Nanobody variants against Alba

The target was Alba, a small DNA/RNA-binding protein, and the binder was a nanobody (VHH).

Target sequence: MAEKINETGKKKDDNVIFVGKKGVMAYVLATVTQFNESDEVVIKARGRSINRAVDVAEIVRNRFVVGAVPSVEIGTEEIKGDDGTVNVSTIEITLTKI

Starting nanobody: EVQLVESGGGLVQPGRSLTLSCAASGFTVSSAMMTWYRQAPGKQRELVAFIYEDSIRYADSVKGRFTISRDNAKNSIYLQMNSLRPEDTALYYCAAMVESPDPDVYTYEYWGQGTQVTVSS

Computed backbone of the complex, before any changes:
């Protein structure tokens, strides 16, 4: 009945919203808009932006895409430079329409 | 004090048009995410449309029939509802999300009292 999409690689960033320093509503708008094209949206952030990513996910799933289920992955990003390595915490929040 | 006051609801026949208004005070509509919701008896509240900065979005059920707009001079938003159907019968709410300057609060959320729209013969 339905065939899986496995012949061509789906670009990893097609359904990804990277949360940075803009206001929270800009990212809410972007996330809701992406749900027009996907049943699943990944909200990514690092460092200080992690709190905003959680806020975005909560607003979206409680007000705009009601019932979307959250899944969270945490991690570390190493940023190497000439004089050493900086470690930054990361989050990926996947919202899935049911 | 923040207030959202909806008006313009009423009883209309199917196929007719109606314009809802939402007057805001205590914040600037141009800087907020402004949303129309509706709730029919026995149903969950649902998103109808929103406007934020230059972007507008509609629920699929009203796309092409309803138009949201904003008048910054009157600090108001509107919902033009064309080709009304019995299924559009609901209490319509204006809502606002305003970003907070408090780092512990991500938004303030405000709701109007609602205005009733009834589409019936």
């Amino acid at each position: 009945m339905a065939e899986k999409i496995n012949e061509t690689g789906k670009k990893k960033d097609d359904n990804v919203i990277f949360v940075g320093k803009k206001g929270v509503m800009a990212y809410v708008l972007a996330t809701v808009t992406q749900f027009n094209e996907s049943d699943e949206v990944v909200i990514k952030a690092r460092g200080r932006s992690i709190n905003r990513a959680v806020d975005v996910a909560e607003i979206v799933r409680n007000r705009f895409v009601v019932g979307a289920v959250p899944s969270v992955e945490i991690g570390t990003e190493e940023i190497k430079g000439d004089d050493g390595t900086v470690n930054v915490s990361t989050i990926e929040i996947t919202l899935t329409k049911i | 004090e923040v207030q959202l006051v909806e008006s313009g609801g009423g009883l209309v026949q199917p196929g007719r048009s109606l314009t809802l208004s939402c007057a805001a005070s205590g914040f600037t509509v141009s800087s907020a995410m402004m949303t129309w919701y509706r709730q029919a008896p026995g149903k969950q509240r649902e998103l109808v449309a929103f406007i934020y900065e230059d972007s507008i979005r509609y629920a699929d059920s009203v796309k092409g029939r309803f138009t949201i707009s904003r008048d910054n001079a009157k600090n108001s938003i509107y919902l033009q509802m064309n080709s009304l159907r019995p299924e559009d019968t609901a209490l319509y709410y204006c809502a606002a999300m305003v970003e907070s300057p408090d780092p512990d609060v991500y938004t303030y959320e405000y709701w109007g009292q609602g205005t009733q729209v009834t589409v019936s013969s």

The site was a mostly helical surface, where the target's hydrophobic M25, L29, V32, I59 and F64 lay alongside the charged D55 and R63. Residues are numbered sequentially along each chain, not by an antibody scheme. All structures and outcomes here were computed by structure prediction, and none was tested experimentally.

1. S55T changed a CDR2 serine that rested against target L29. The edit was predicted to be tolerated, with no gain, and was not kept. Threonine touched the same leucine, so its extra methyl group apparently added little.

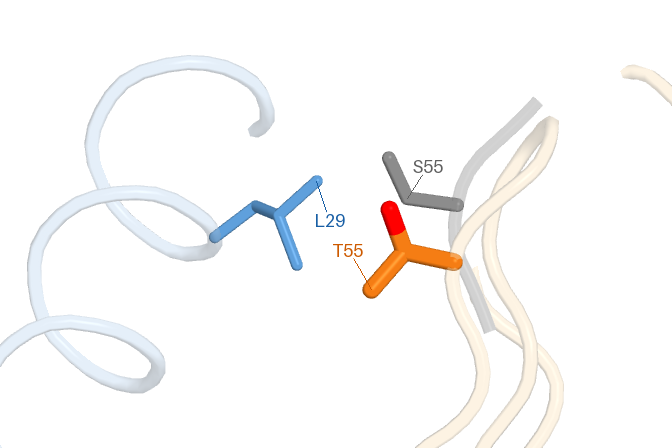
S55T beside target L29, with the old side chain gray, the new one orange and the target blue. The close-ups each come from a single predicted structure, whose polar contacts are dashed; the text counts only contacts that most of the models share.

2. E99L replaced a CDR3 glutamate that touched target G23 and V24 and hydrogen-bonded to the backbone of V24 and M25. Predicted affinity was lower, and the starting sequence remained the working design. The variant could not be placed reliably on the target, plausibly because a leucine side chain cannot accept those hydrogen bonds.

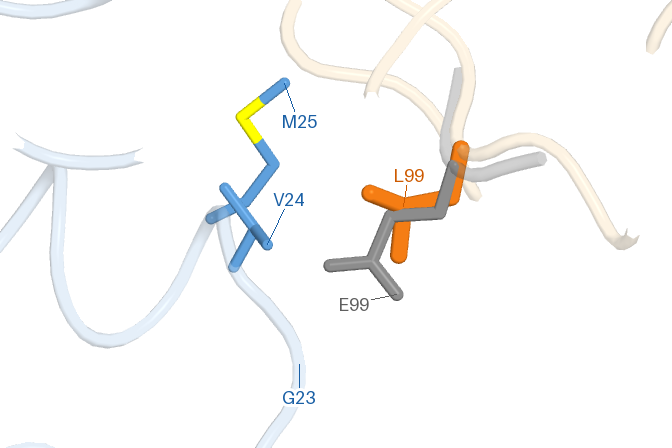
E99L with target G23, V24 and M25.

3. R57Q edited a CDR2 arginine that only grazed target T33 and N36. This design came out ahead in the prediction and became the working design. Glutamine hydrogen-bonded to both residues, suggesting that a shorter, neutral amide suited this polar patch.

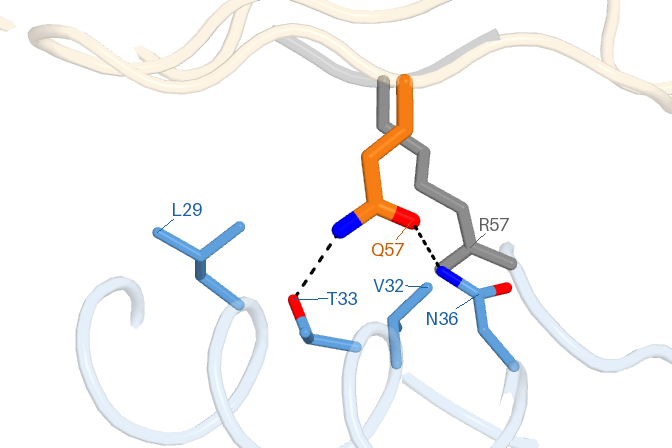
R57Q with target L29, V32, T33 and N36.

4. I56T altered a CDR2 residue with no lasting target contact. Predicted affinity was essentially unchanged, and isoleucine stayed. Threonine did not engage the target either, which probably explains the indifference.

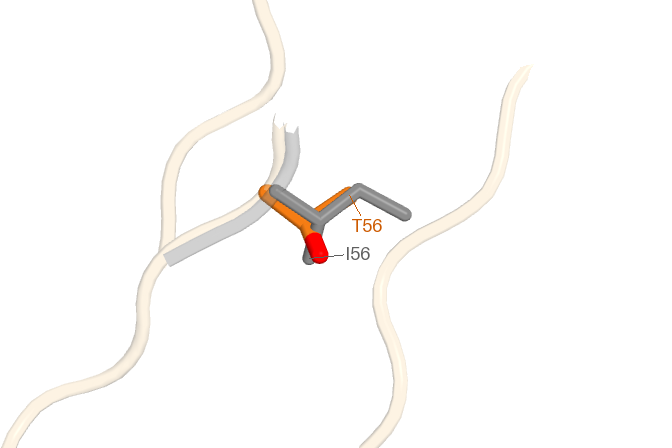
I56T, with no target residue near enough to draw.

5. Y52V removed a CDR2 tyrosine that lay against target M25 and L29. The modelled interface deteriorated sharply, and the edit was dropped. Valine reached only L29, and was presumably too short to cover the methionine as the ring had.

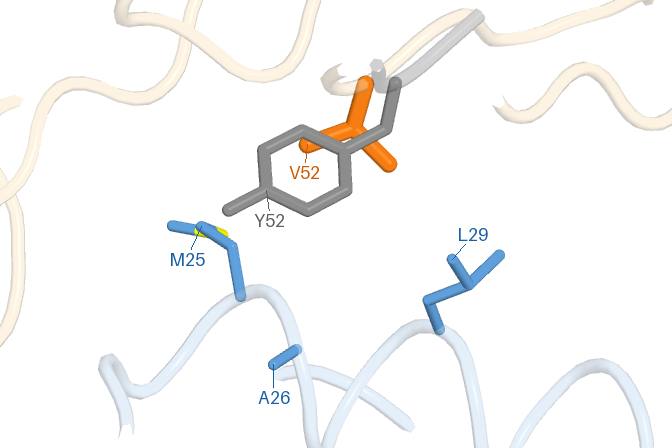
Y52V with target M25, A26 and L29.

6. M97Y and E99D were made together in CDR3. The methionine had touched target M25, I59 and R63, while the glutamate had met G23, V24 and M25. The pair was predicted to be advantageous and was carried forward. Y97 contacted target M25, R63 and F64, and D99 preserved the hydrogen bonds to the V24 and M25 backbone. Binder M33 shifted from target V28 to L29, and binder Y106 loosened from target D55. Aromatic packing against F64 may have helped, as may a shorter acid at the start of the helix, but neither edit was tested alone.

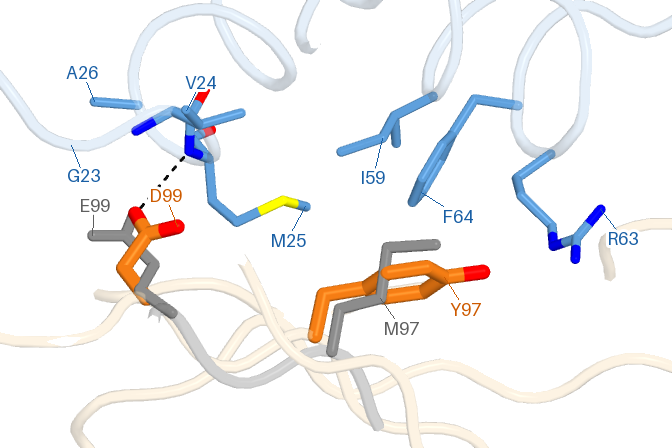
M97Y and E99D with target residues including V24, M25, R63 and F64.

7. T35F and Y52R changed a CDR1 threonine touching target F64 and the tyrosine covering target M25 and L29. The design was predicted to bind much worse and was discarded. No reliable binding arrangement emerged. Crowding by phenylalanine or a charge beside hydrophobic residues could each have been responsible.

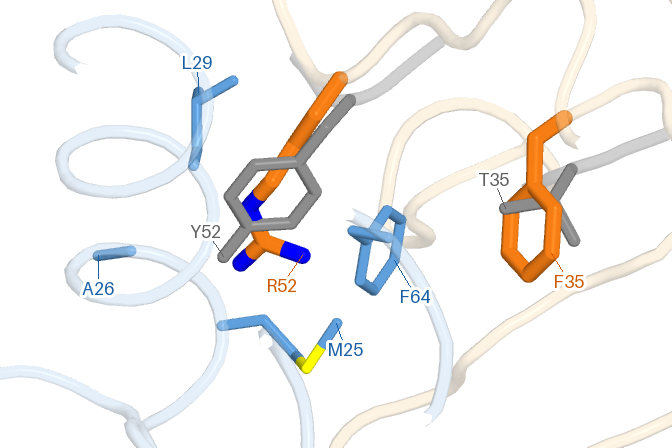
T35F and Y52R with target M25, A26, L29 and F64.

8. F50V shortened a CDR2 phenylalanine nestled among target L29, V32 and F64. Predicted affinity was far lower, so phenylalanine was retained. The binder's placement became uncertain, probably because valine left too much of this hydrophobic space unfilled.

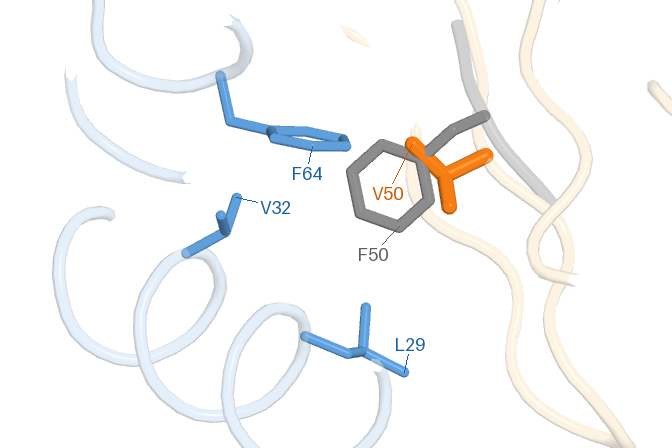
F50V with target L29, V32 and F64.

9. Y106A trimmed a CDR3 tyrosine that by now only brushed target D55. The modelled interface improved, and the edit joined the working design. Alanine sat against D55, and the backbone of binder P103 gained a hydrogen bond to target N51, although packing was lost between binder D99 and target V24 and between binder T107 and target M25. Removing the ring likely let the loop settle closer to the helix.

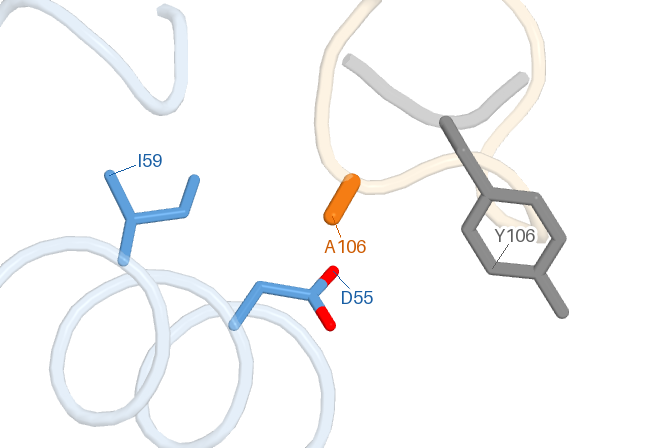
Y106A with target D55 and I59.

10. T35K put lysine where the CDR1 threonine made only marginal contact with target F64. It came out far behind in the prediction and was not kept. Lysine packed against F64 and other hydrophobic contacts appeared, but binder D99 lost its contact with target G23 and its hydrogen bonds to the V24 and M25 backbone. A long, charged side chain in this apolar region may have shifted the binder off that anchor.

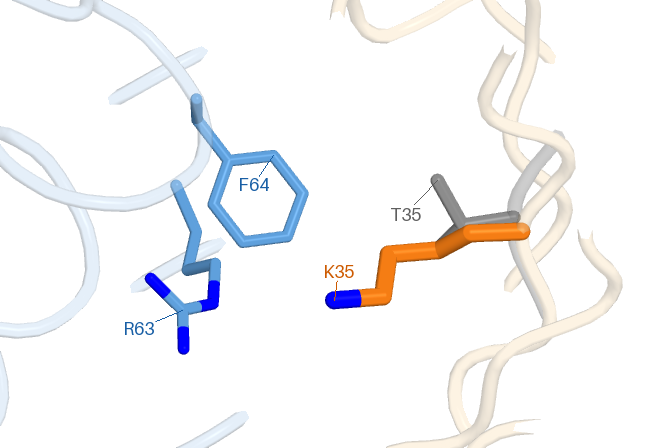
T35K with target R63 and F64.

11. Q57L and A106H replaced the glutamine bonded to target T33 and N36 and the alanine against target D55. Together they were predicted to be severely damaging, and both were dropped. Leucine merely skimmed target V32 and N36. Histidine touched target V24, N51 and R52 and hydrogen-bonded to D55, but the bond from binder P103 to N51 disappeared. The lost hydrogen bonds at either site may have outweighed the added contacts.

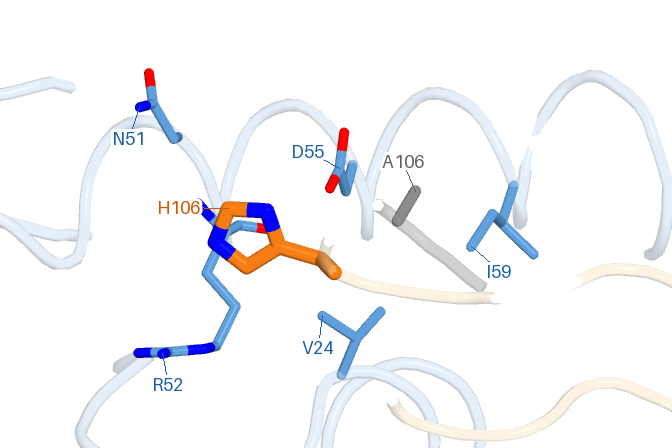
A106H with target V24, N51, R52, D55 and I59.

12. M33F and Y97L changed a CDR1 methionine touching target M25, L29 and F64 and the tyrosine touching target M25, R63 and F64. This design was predicted to bind worse, and the working design stood. F33 added target V28, whereas L97 kept only F64, and binder D99 lost its hydrogen bonds to the target backbone. Redistributing bulk around target M25 possibly displaced CDR3, though the two effects could not be separated.

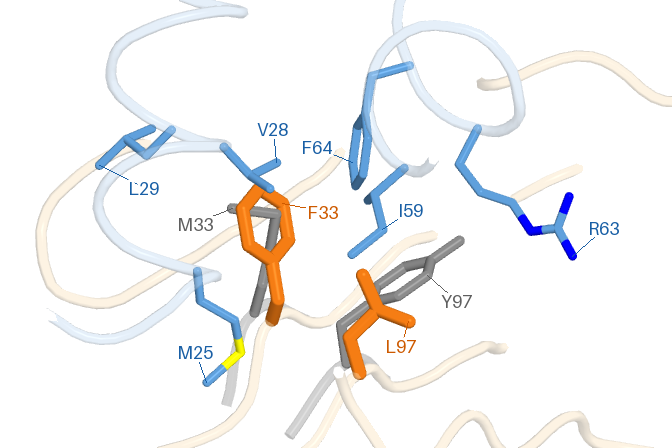
M33F and Y97L with target M25, V28, L29, I59, R63 and F64.

13. A106H was combined with E109W, replacing the alanine beside target D55 and a CDR3 glutamate salt-bridged to target R63. Predicted affinity fell steeply, and neither edit was retained. Histidine hydrogen-bonded to target N51 and D55, while binder P103 again lost its bond. Tryptophan lay against target I59 and R63 but offered no countercharge. Either loss could have contributed.

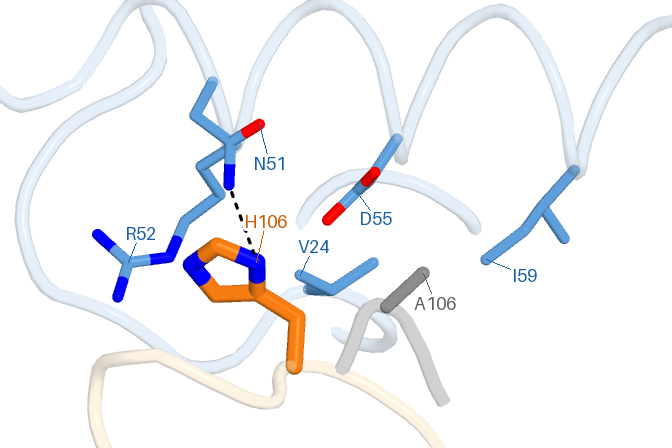
A106H with target V24, N51, R52, D55 and I59.

14. Y52D substituted an acid for the tyrosine over target M25 and L29. The design came out behind in the prediction, so tyrosine stayed. Aspartate scarcely reached L29 and missed M25, consistent with a need for broad hydrophobic coverage. The contacts did not explain why the penalty was milder than that of valine in an earlier background.

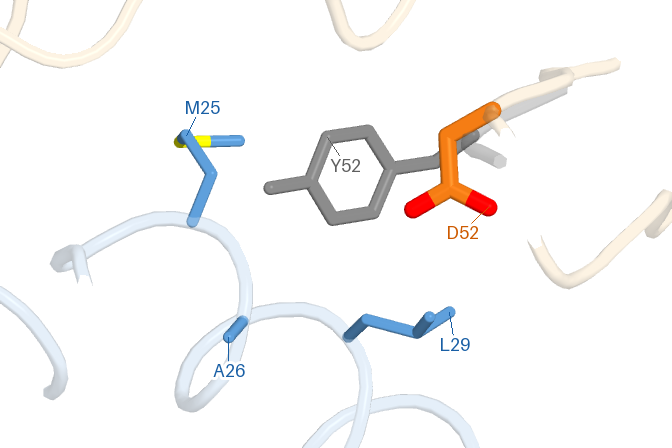
Y52D with target M25, A26 and L29.

15. Y52W and A106L enlarged both the tyrosine on target M25 and L29 and the alanine on target D55. The modelled interface deteriorated greatly, and the pair was set aside. Tryptophan kept the tyrosine's partners. Leucine touched target V24, N51 and D55, but binder P103 no longer bonded to N51. Bulk at binder position 106 was again a plausible cause, although a cost from tryptophan could not be excluded.

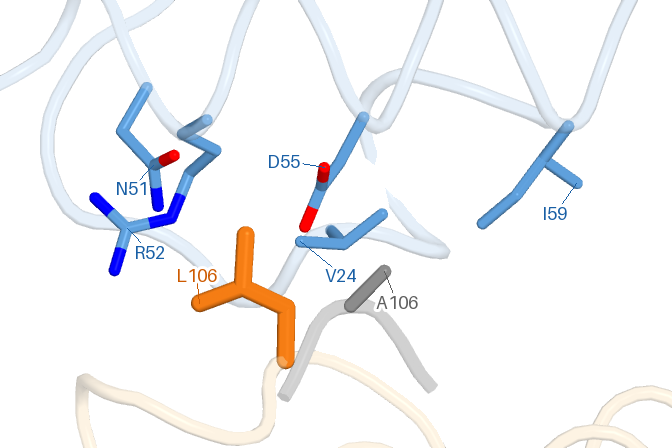
A106L with target V24, N51, R52, D55 and I59.

16. F50L and S55T edited the phenylalanine among target L29, V32 and F64 and the serine beside L29. The prediction put this design about level with the working design, which was left unchanged. L50 held only target F64, and T55 still touched L29. Leucine, longer than valine, perhaps filled enough of the space to substitute for the ring.

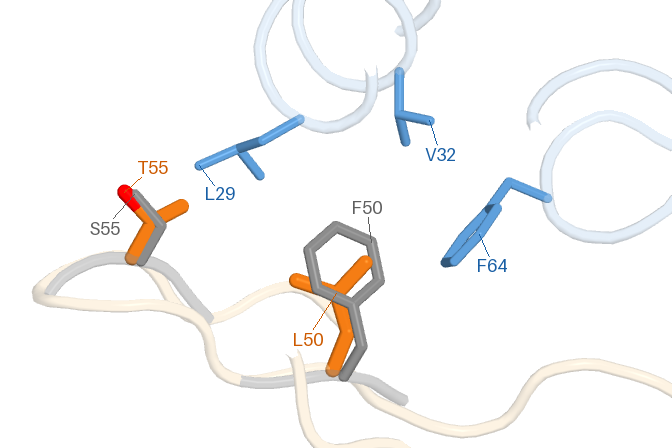
F50L and S55T with target L29, V32 and F64.

17. D99L and E109H removed the aspartate bonded to the backbone of target V24 and M25 and the glutamate paired with target R63. Predicted binding was far worse, and the edits were discarded. Leucine touched only target G23, and histidine met R63 without a salt bridge. Binder P103 and T107 also lost their contacts with target N51 and I59, respectively. Removing both acids probably loosened CDR3 as a whole.

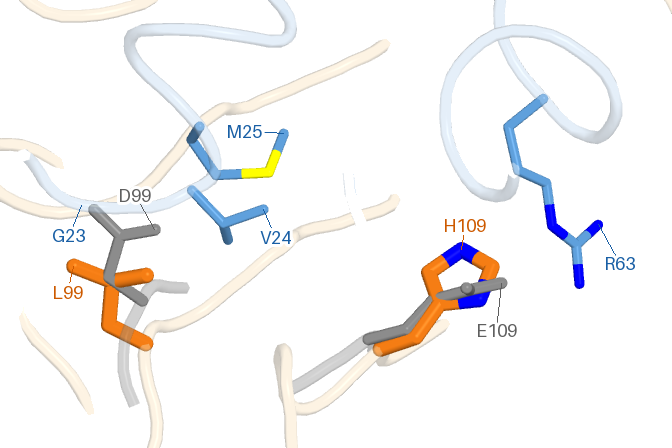
D99L and E109H with target G23, V24, M25 and R63.

The best design overall was design 9, carrying R57Q, M97Y, E99D and Y106A. It was predicted to bind far better than the start, and its interface was modelled with confidence.

Final nanobody: EVQLVESGGGLVQPGRSLTLSCAASGFTVSSAMMTWYRQAPGKQRELVAFIYEDSIQYADSVKGRFTISRDNAKNSIYLQMNSLRPEDTALYYCAAYVDSPDPDVATYEYWGQGTQVTVSS

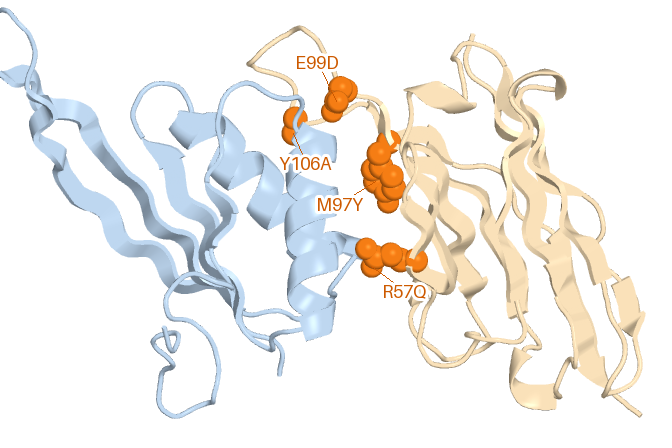
The final complex, with the target pale blue, the binder pale orange and side chains that differ from the start as orange spheres.

The predictions favored a binder that covered target M25, L29, V32 and F64 with sizeable hydrophobic side chains, here M33, F50, Y52 and Y97, supported by framework L47. Tyrosine fared best among the residues tried at binder position 52. Position 50 tolerated leucine, tested alongside S55T, but not valine.

Around that core, they favored matched polar groups: glutamine at binder 57 for target T33 and N36, and an acid at binder 99 for the backbone of target V24 and M25. Target R63 was held through its backbone by binder Y37 and through a salt bridge by binder E109, although that glutamate was only replaced in paired edits. Alanine was preferred at binder 106, where every larger residue lacked the bond between binder P103 and target N51.

The predictions argued against small or charged residues at binder 52, long or bulky ones at 35 and 106, and hydrophobic replacements for the polar anchors, even in designs that gained other contacts.